# Reviewing an antibody Fv against a putative gamma-glutamylcyclotransferase

The starting design is an antibody Fv modelled against a putative gamma-glutamylcyclotransferase, or possibly one domain of it. Every structure and binding outcome here is a prediction, and nothing has been measured.

Target: MTHLFTYGSLMFEDVWNRLVKGNYLSQKATLNGYARRSVKEDEYPVIFQADELVEGVVYYDINEEDMVILDTFEGEYYERKEVELLVKDELIRACVYVLKEKHFDIIDPKPWSEALFATEGIKRFLANYKGFA

Starting design: VH: DVQLQESGPSLVKPSQTLSLTCSVTGDSITRPYWSWIRKFPGNRLEYMGYVSKRGKAHYNPSLKSRISITRDTSKNQYYLDLNSVTTEDTATYYCANGASSYWGQGTLVTVSA VL: DIVLTQSPATLSVTPGNSVSLSCRASQSIYSFFHWYQQKSHESPRLLIKYTRLRDSGIPSRFSGSGSGTDFTLSINSVETEDFGMYFCQQSYDDSGTFGGGTKLEIK

Here is the predicted structure of the unmutated complex.
């Protein structure tokens, strides 16, 4: 059972529910020590270590079957790391998908906008989504 | 190992188009980003631009009106075209991968009447 | 326009001593900052990427620090193979600006 911090497309039910089979509780959470940026010519973001904050959503107690699905969805560009999150003033341990250093050339330095993704980017993301099967 | 090699003319006349090829071995041009950089006499480097994994180009604004970067995935090559050159475009031209970990050896292009 | 100003222009050092090279950006570029070495008749070589990360195969005597507008390359115990030009670069925008360079030479 693993808690997972999400910060991009996985925060949205239209994406999350297409991937995982289980139902999981979720809360807003803050990850310190990371920066979130867009991917060049794509709709989704990445995070990497930096002196910044990332606001996102933690999903609780994800089973191993769904973690395999999520690892497959994230693919070769990401690694899963353990982090501490701030949730309603409490520290909670979770995992997060972080961009591998060898792939940093895909980062767009401009911040990723959750609001723009929610209104327009998600449509393009889902239209181009190839899935994992 | 990834290797990059520039090729093209070493002499170009003013007002002509400078055209260079970068041949890539050891990696596919469809995955990472691929760039052109030049070094002027006097040790000044200038980033020129790159072509993305989707084949779109991004240019240094100072060159945007004259530069074109394209690729041919079947040949595993990407290209630089610089239009309307002047003697101020005399430089050593390098190709490099997007992470800048791998560079070609560079090719000197002289613009002279 | 983002301008990178390197200092000093020339740095003379006896092998075995340590040095620091400075690069200042005209505006915040966060961590999108890189250091390169170029020796005579060679292509540039990436040393440090994203302020602090050594590229593969770069000796541990090279380290990077800074953030925002002020960046430093440190070379502990300079070796004779380290002499040459050092350039900083920002990748925050499409201009990809390089600094004017610092020449590291033997004292």
């Amino acid at each position: 059972m693993t808690h997972l911090f999400t910060y991009g497309s996985l925060m949205f039910e239209d994406v999350w529910n297409r991937l995982v089979k289980g139902n999981y509780l979720s809360q807003k959470a803050t990850l310190n020590g990371y920066a979130r940026r867009s991917v060049k010519e794509d709709e989704y973001p990445v995070i990497f270590q930096a002196d910044e904050l990332v606001e996102g959503v933690v999903y609780y107690d994800i089973n191993e079957e769904d973690m395999v699905i999520l690892d497959t969805f994230e693919g070769e560009y990401y690694e899963r790391k353990e982090v501490e999150l701030l949730v309603k003033d409490e520290l909670i341990r979770a995992c997060v998908y972080v961009l591998k250093e060898k792939h940093f050339d895909i980062i767009d330095p401009k911040p990723w906008s959750e609001a723009l993704f929610a209104t327009e980017g998600i449509k393009r993301f889902l239209a181009n989504y190839k899935g994992f099967a | 190992d990834v290797q990059l090699q520039e090729s093209g003319p070493s002499l170009v006349k003013p007002s002509q188009t400078l055209s260079l090829t970068c041949s890539v071995t050891g990696d596919s041009i469809t995955r990472p980003y691929w760039s052109w950089i030049r070094k002027f006499p006097g040790n000044r480097l200038e980033y020129m631009g790159y072509v993305s994994k989707r084949g779109k180009a991004h240019y240094n604004p100072s060159l945007k009106s004259r530069i074109s970067i394209t690729r041919d995935t079947s040949k595993n090559q990407y290209y630089l075209d610089l239009n309307s050159v002047t003697t101020e475009d005399t430089a050593t031209y390098y190709c490099a991968n997007g992470a800048s970990s791998y560079w070609g050896q560079g090719t000197l292009v002289t613009v002279s009447a | 326009d983002i301008v990178l100003t390197q200092s000093p222009a020339t740095l003379s050092v006896t092998p075995g001593n340590s040095v620091s090279l400075s690069c200042r950006a005209s505006q915040s570029i966060y961590s999108f900052f890189h250091w390169y070495q170029q020796k005579s008749h060679e292509s540039p070589r990436l040393l440090i990427k994203y302020t602090r990360l050594r590229d593969s195969g770069i000796p541990s005597r090279f380290s990077g620090s800074g953030s925002g507008t002020d960046f430093t390359l440190s070379i502990n115990s300079v070796e004779t193979e380290d002499f040459g030009m050092y350039f900083c670069q920002q990748s925050y925008d499409d201009s990809g600006t390089f600094g004017g360079g610092t020449k590291l030479e033997i004292k």

Heavy-chain residues carry H:, light-chain residues L:, and target residues no prefix. Numbering is sequential along each chain and follows no antibody scheme.

The heavy chain meets a charged patch. H:Ser52 and H:His58 hydrogen-bond to Glu41, with H:Arg54 and H:Lys56 resting against it. H:Lys53 and H:Arg54 form salt bridges with Asp42, and H:Arg31 with Glu76. H:Tyr50 lies against Lys40, while H:Tyr33 spans Lys40 and the helical Asp105 and Ile106.

The light chain makes mostly aromatic and aliphatic contacts. L:Phe32 covers Arg37, Ile107 and Pro109, and L:Tyr92 also meets Pro109. L:Tyr50 lies against Phe104 and hydrogen-bonds to its backbone, while L:Leu53 touches Glu101 and Phe104.

Each step is compared with the reference, the best design so far, which is initially the starting design.

## Step 1: H:p.Tyr50His

Histidine replaces the CDR-H2 tyrosine that lies against Lys40. Relative to the reference, predicted binding is worse.

The variant has no reliable pose from which to read contacts. A tyrosine ring offers a broad face to lysine's aliphatic stem, and the smaller, more polar imidazole may cover it less well.

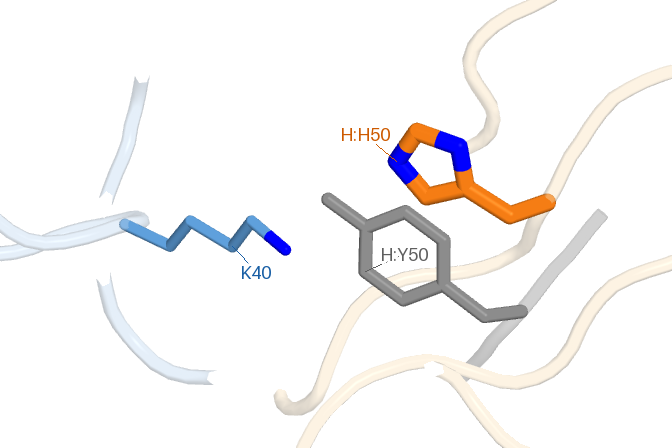
H:p.Tyr50His beside Lys40, with the old side chain gray, the new one orange and target residues blue. Each close-up shows one of several predicted models, with close polar atoms joined by dashes; the text goes by what most predictions agree on, which may be fewer bonds.

## Step 2: L:p.Tyr30Gly/p.Tyr92Lys

L:Tyr30 in CDR-L1 only grazes Arg37 and Glu52, while L:Tyr92 in CDR-L3 rests on Pro109. Under this pair of substitutions, the interface is expected to become far weaker.

The model cannot place the variant with confidence. Two rings disappear, glycine may loosen its loop, and lysine is a poor stand-in for an aromatic face against proline. Their separate costs are unknown.

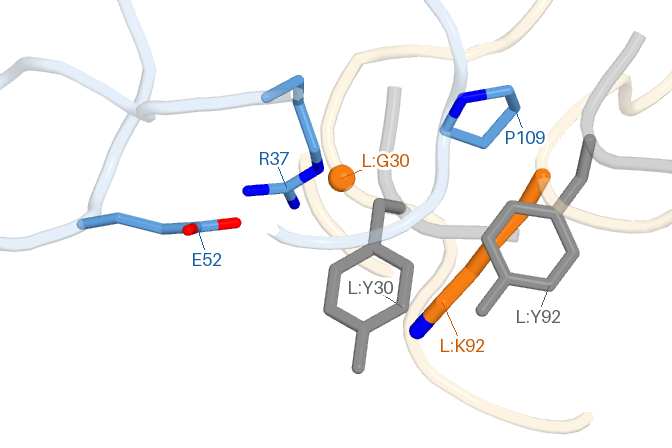
L:p.Tyr30Gly/p.Tyr92Lys with Arg37, Glu52 and Pro109.

## Step 3: H:p.Tyr50Glu

The tyrosine against Lys40 now becomes glutamate. This variant is predicted to be less able to bind the target.

Its pose is uncertain. Glutamate could in principle pair with lysine, but it also brings negative charge toward an acidic patch. Together with the histidine result, this suggests that the large ring serves better here than a smaller polar group.

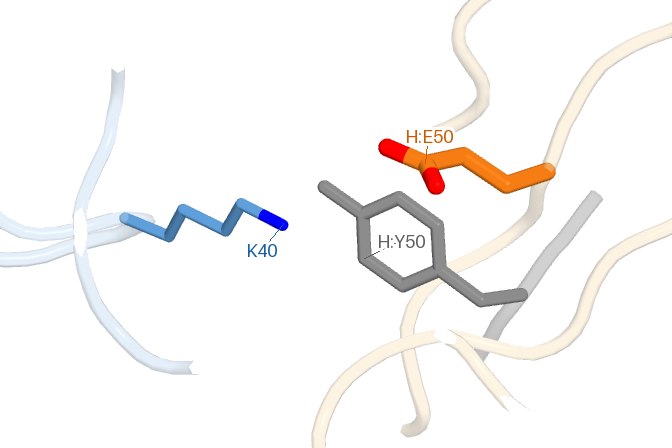
H:p.Tyr50Glu beside Lys40.

## Step 4: L:p.Tyr92Glu

Glutamate replaces the CDR-L3 ring on Pro109, with L:Tyr30 left intact. On its own, the substitution impairs predicted binding.

No dependable pose emerges. Proline stacks well against aromatic rings and offers a carboxylate no charged partner, so lost ring contact is a plausible cause, here and in part of step 2.

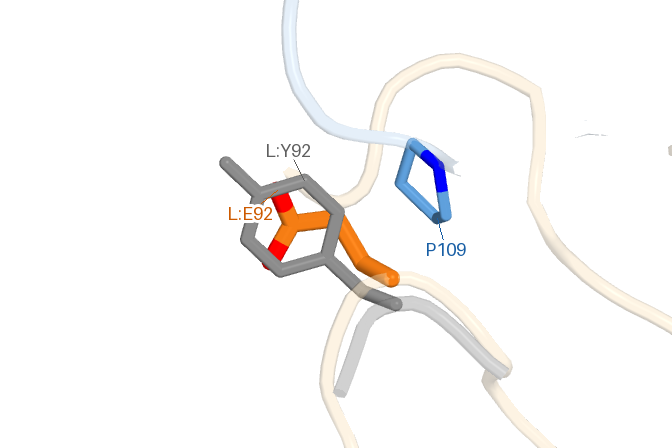
L:p.Tyr92Glu beside Pro109.

## Step 5: H:p.Arg31Lys

H:Arg31 in CDR-H1 forms a salt bridge with Glu76. Changing it to lysine leaves computed binding about the same, and the reference stands.

The lysine keeps the positive charge but finds no persistent partner, while L:Phe32 gains contact with Phe48. The salt bridge may be worth little, as exposed ones often are, or the new contact may offset its loss.

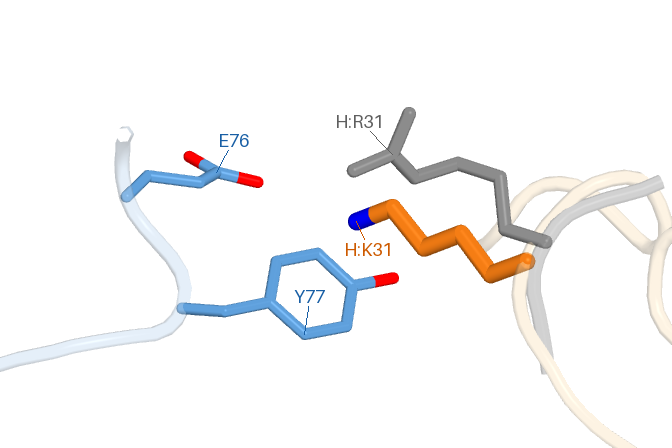
H:p.Arg31Lys with Glu76 and Tyr77.

## Step 6: H:p.Gly98Leu

H:Gly98 in CDR-H3 just brushes Asp105. Leucine at this position yields a looser binder in the prediction.

The variant's placement is unresolved. A branched, wholly nonpolar side chain may be an awkward neighbour for the aspartate, though this does not show that the position needs glycine.

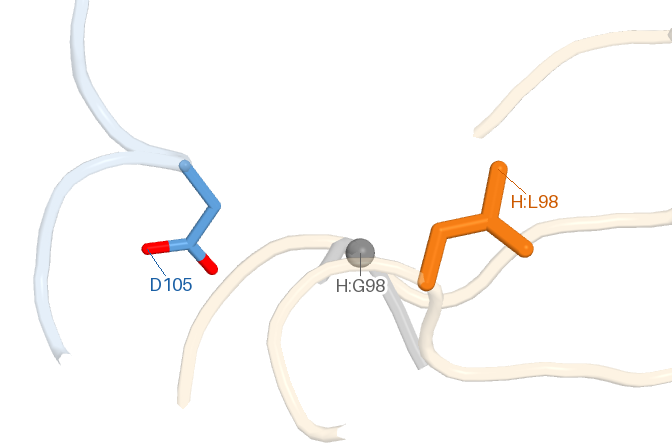
H:p.Gly98Leu near Asp105, with the variant overlaid on the earlier design's pose.

## Step 7: H:p.His58Glu

Glutamate replaces the CDR-H2 histidine that hydrogen-bonds to Glu41. Against the reference, modelled binding comes out worse.

There is no trustworthy pose to inspect. The likely problem is that a hydrogen-bond donor gives way to a carboxylate, which would repel Glu41.

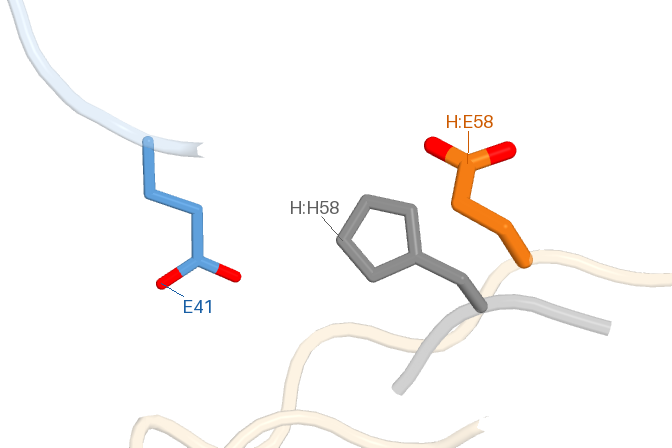
H:p.His58Glu beside Glu41.

## Step 8: L:p.Tyr50Ser

L:Tyr50 in CDR-L2 both lies against Phe104 and hydrogen-bonds to its backbone. With serine there, the predicted interface becomes far weaker.

The model settles on no clear binding mode. Serine keeps a hydroxyl but has neither the ring nor the reach of tyrosine, so it probably gives up both interactions.

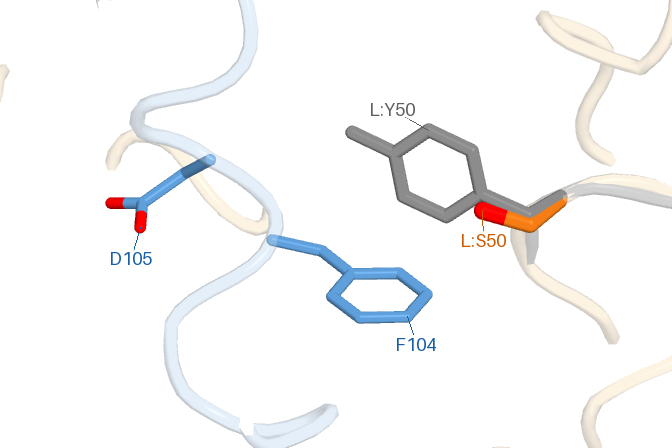
L:p.Tyr50Ser near Phe104 and Asp105, with the variant overlaid on the earlier design's pose.

## Step 9: H:p.Pro32Arg

H:Pro32 in CDR-H1 makes only glancing contact with Asp105. The arginine variant is predicted to be better able to bind the target, and it becomes the reference.

The arginine itself only skims Lys102 and Asp105. Elsewhere, H:Lys53 gains a hydrogen bond to Tyr77, L:Phe32 reaches Phe48, and L:Lys49 takes over contact with Glu101 from L:Leu53. Removing proline's backbone constraint may let the Fv seat differently, and positive charge may suit the nearby aspartate.

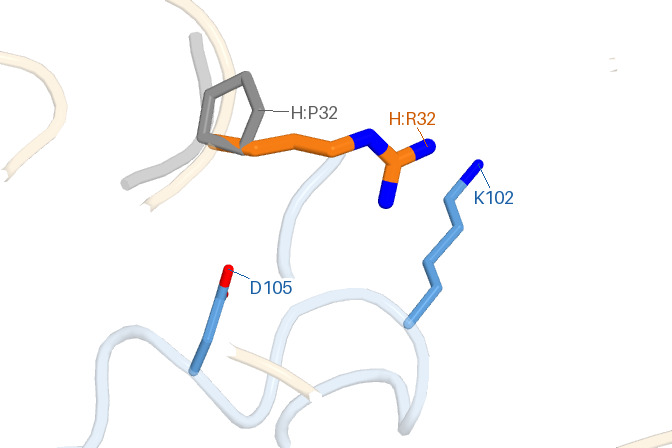
H:p.Pro32Arg with Lys102 and Asp105.

## Step 10: H:p.Arg54Lys/p.Gly98His

In the reference, H:Arg54 of CDR-H2 forms a salt bridge with Asp42, and H:Gly98 lightly touches Asp105. Together these substitutions improve predicted binding, and both are carried forward.

H:Lys54 exchanges the salt bridge for contact with Glu41 and a hydrogen bond to its backbone. H:His98 merely grazes Lys40 and Asp105. L:Tyr50 gains Phe48 but loses its hydrogen bond to Phe104, L:Arg52 reaches Ala50, and H:Lys56 leaves Glu41.

Neither substitution can claim the gain alone. Position 98 evidently can hold a sizeable side chain in this background, and histidine's polarity may suit its charged neighbours better than leucine does.

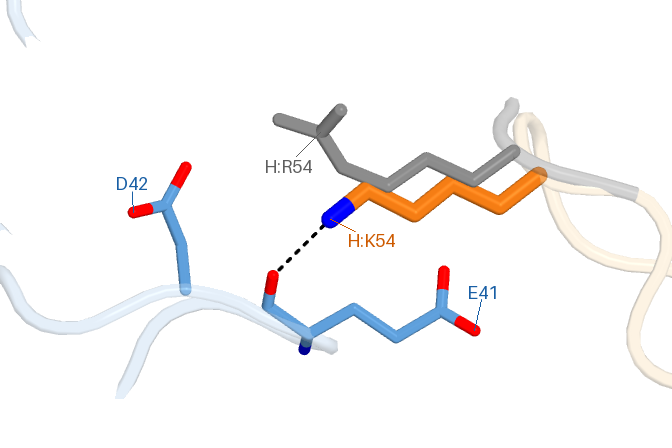
H:p.Arg54Lys with Glu41 and Asp42.

## Step 11: L:p.Tyr50Arg

L:Tyr50 now rests against Phe48, Phe104 and Ile107. Replacing it with arginine makes computed binding weaker.

Arginine still meets both phenylalanines but misses Ile107, and L:Arg52 loses Ala50. Its long chain and flat guanidinium group may mimic a ring better than serine can, yet this hydrophobic cluster appears to prefer the uncharged aromatic.

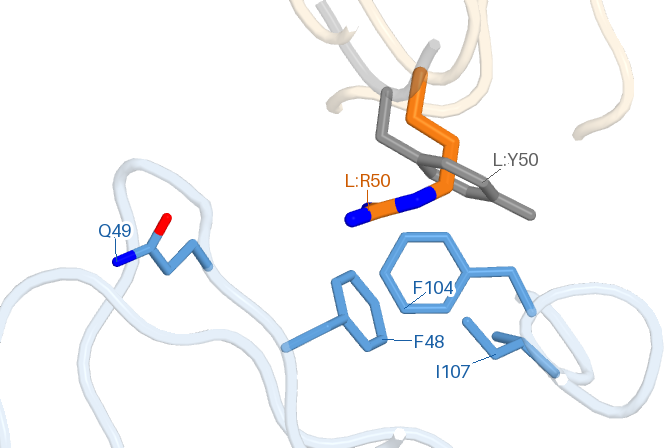
L:p.Tyr50Arg with Phe48, Gln49, Phe104 and Ile107.

## Step 12: H:p.Ala99Val

H:Ala99 in CDR-H3 sits at the edge of contact with Asp105. Valine here yields a tighter predicted binder, which becomes the reference.

The valine has no lasting contact with the target. L:Tyr50 recovers its hydrogen bond to the Phe104 backbone, and L:Leu53 replaces L:Lys49 at Glu101. H:Tyr50 loses Lys40, and H:Lys53 loses its bond to Tyr77. These exchanges do not clearly explain the gain, although valine may steady the loop from within.

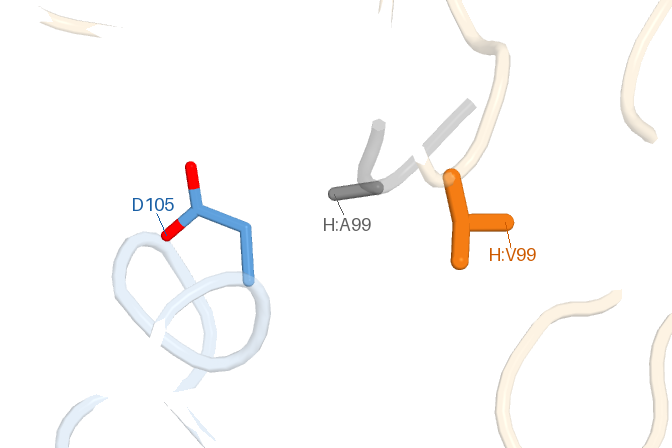
H:p.Ala99Val near Asp105.

## Step 13: H:p.Tyr33Lys / L:p.Tyr92Thr

H:Tyr33 in CDR-H1 spans Lys40, Asp105 and Ile106, while L:Tyr92 covers Pro109. With both replaced, predicted binding is far worse than the reference.

The pose becomes too uncertain to interpret. Lysine might pair with Asp105, but it could repel Lys40 and would cover Ile106 poorly. Threonine offers Pro109 much less surface than a ring. The loss cannot be apportioned between them.

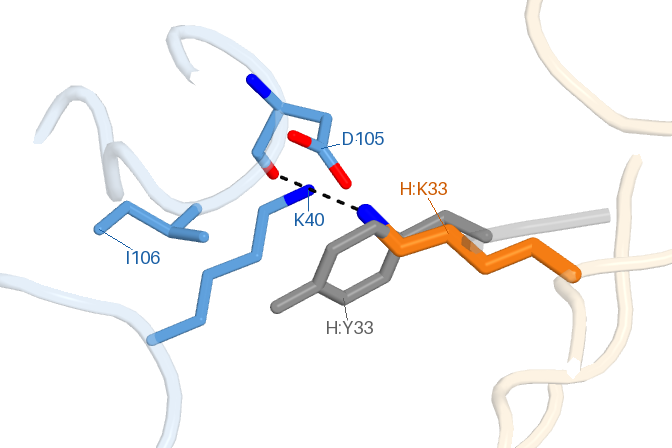
H:p.Tyr33Lys with Lys40, Asp105 and Ile106.

## Step 14: L:p.Tyr30Glu

L:Tyr30 makes only marginal contact with Arg37 and Glu52. With glutamate in its place, the interface is expected to become weaker.

The glutamate does form a salt bridge with Arg37, but L:Phe32 loses its contact with that residue. On the heavy chain, H:Lys53 bonds to Tyr77, H:Lys56 touches Glu41, and H:His58 hydrogen-bonds to Glu41. The salt bridge may draw Arg37 away from a more useful aromatic partner, and Glu52 may disfavour another acid nearby.

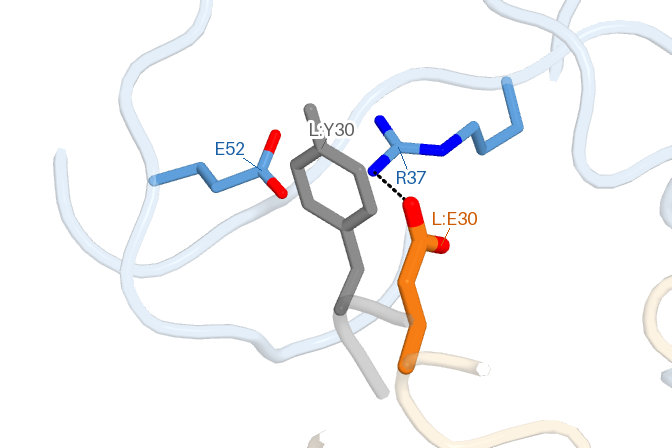
L:p.Tyr30Glu with Arg37 and Glu52.

## Step 15: H:p.Lys54Arg / L:p.Tyr30Glu

H:Lys54 lies against Glu41 and bonds to its backbone, while L:Tyr30 skirts Arg37 and Glu52. The double variant is predicted to be far less able to bind the target.

H:Arg54 keeps the backbone bond and regains the Asp42 salt bridge, but no longer nestles against Glu41. L:Glu30 again pairs with Arg37, and the other shifts repeat those of step 14. The larger drop suggests that lysine suits H:54 better than arginine, at least alongside L:Glu30, perhaps through its closer fit to Glu41.

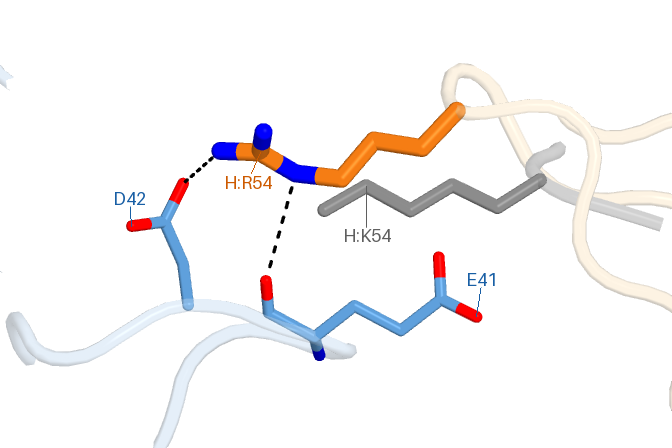
H:p.Lys54Arg with Glu41 and Asp42.

## The resulting design

The best design is the reference from step 12, carrying H:p.Pro32Arg/p.Arg54Lys/p.Gly98His/p.Ala99Val and an unchanged light chain. It is predicted to bind far better than the starting design, with a confidently modelled interface.

Final design: VH: DVQLQESGPSLVKPSQTLSLTCSVTGDSITRRYWSWIRKFPGNRLEYMGYVSKKGKAHYNPSLKSRISITRDTSKNQYYLDLNSVTTEDTATYYCANHVSSYWGQGTLVTVSA VL: DIVLTQSPATLSVTPGNSVSLSCRASQSIYSFFHWYQQKSHESPRLLIKYTRLRDSGIPSRFSGSGSGTDFTLSINSVETEDFGMYFCQQSYDDSGTFGGGTKLEIK

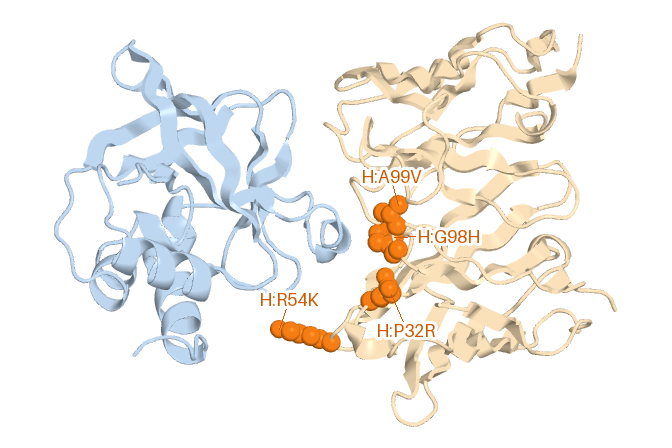
The whole final complex, with the target pale blue, the binder pale orange and the side chains that differ from the start as orange spheres.

## What the predictions favour for this target

The predictions favour aromatic cover over the Phe104 helix and its surroundings. L:Tyr50 supplies a ring and a hydrogen bond to the Phe104 backbone, beside L:Leu53 on Glu101 and Phe104. L:Tyr92 covers Pro109. L:Phe32 spans Arg37, Phe48, Ile107 and Pro109, and H:Tyr33 spans Lys40, Asp105 and Ile106. The case for L:Phe32 and L:Leu53 rests on contacts alone, and H:Tyr33 changes only as part of a pair.

At Glu41, they favour hydrogen-bond donors, namely H:Ser52 and H:Lys54. Near Asp105, they favour arginine at H:32 and valine at H:99, apparently through indirect effects. Histidine at H:98 is compatible, though its own contribution is unknown.

Avoid trading interface tyrosines for small or charged residues. That caution extends to H:Tyr50, although it is tested only in the starting design and later leaves Lys40. Glutamate lowers predicted binding at H:50, H:58, L:30 and L:92. A new salt bridge is not enough reason to keep a substitution here, especially when it costs close side-chain contact.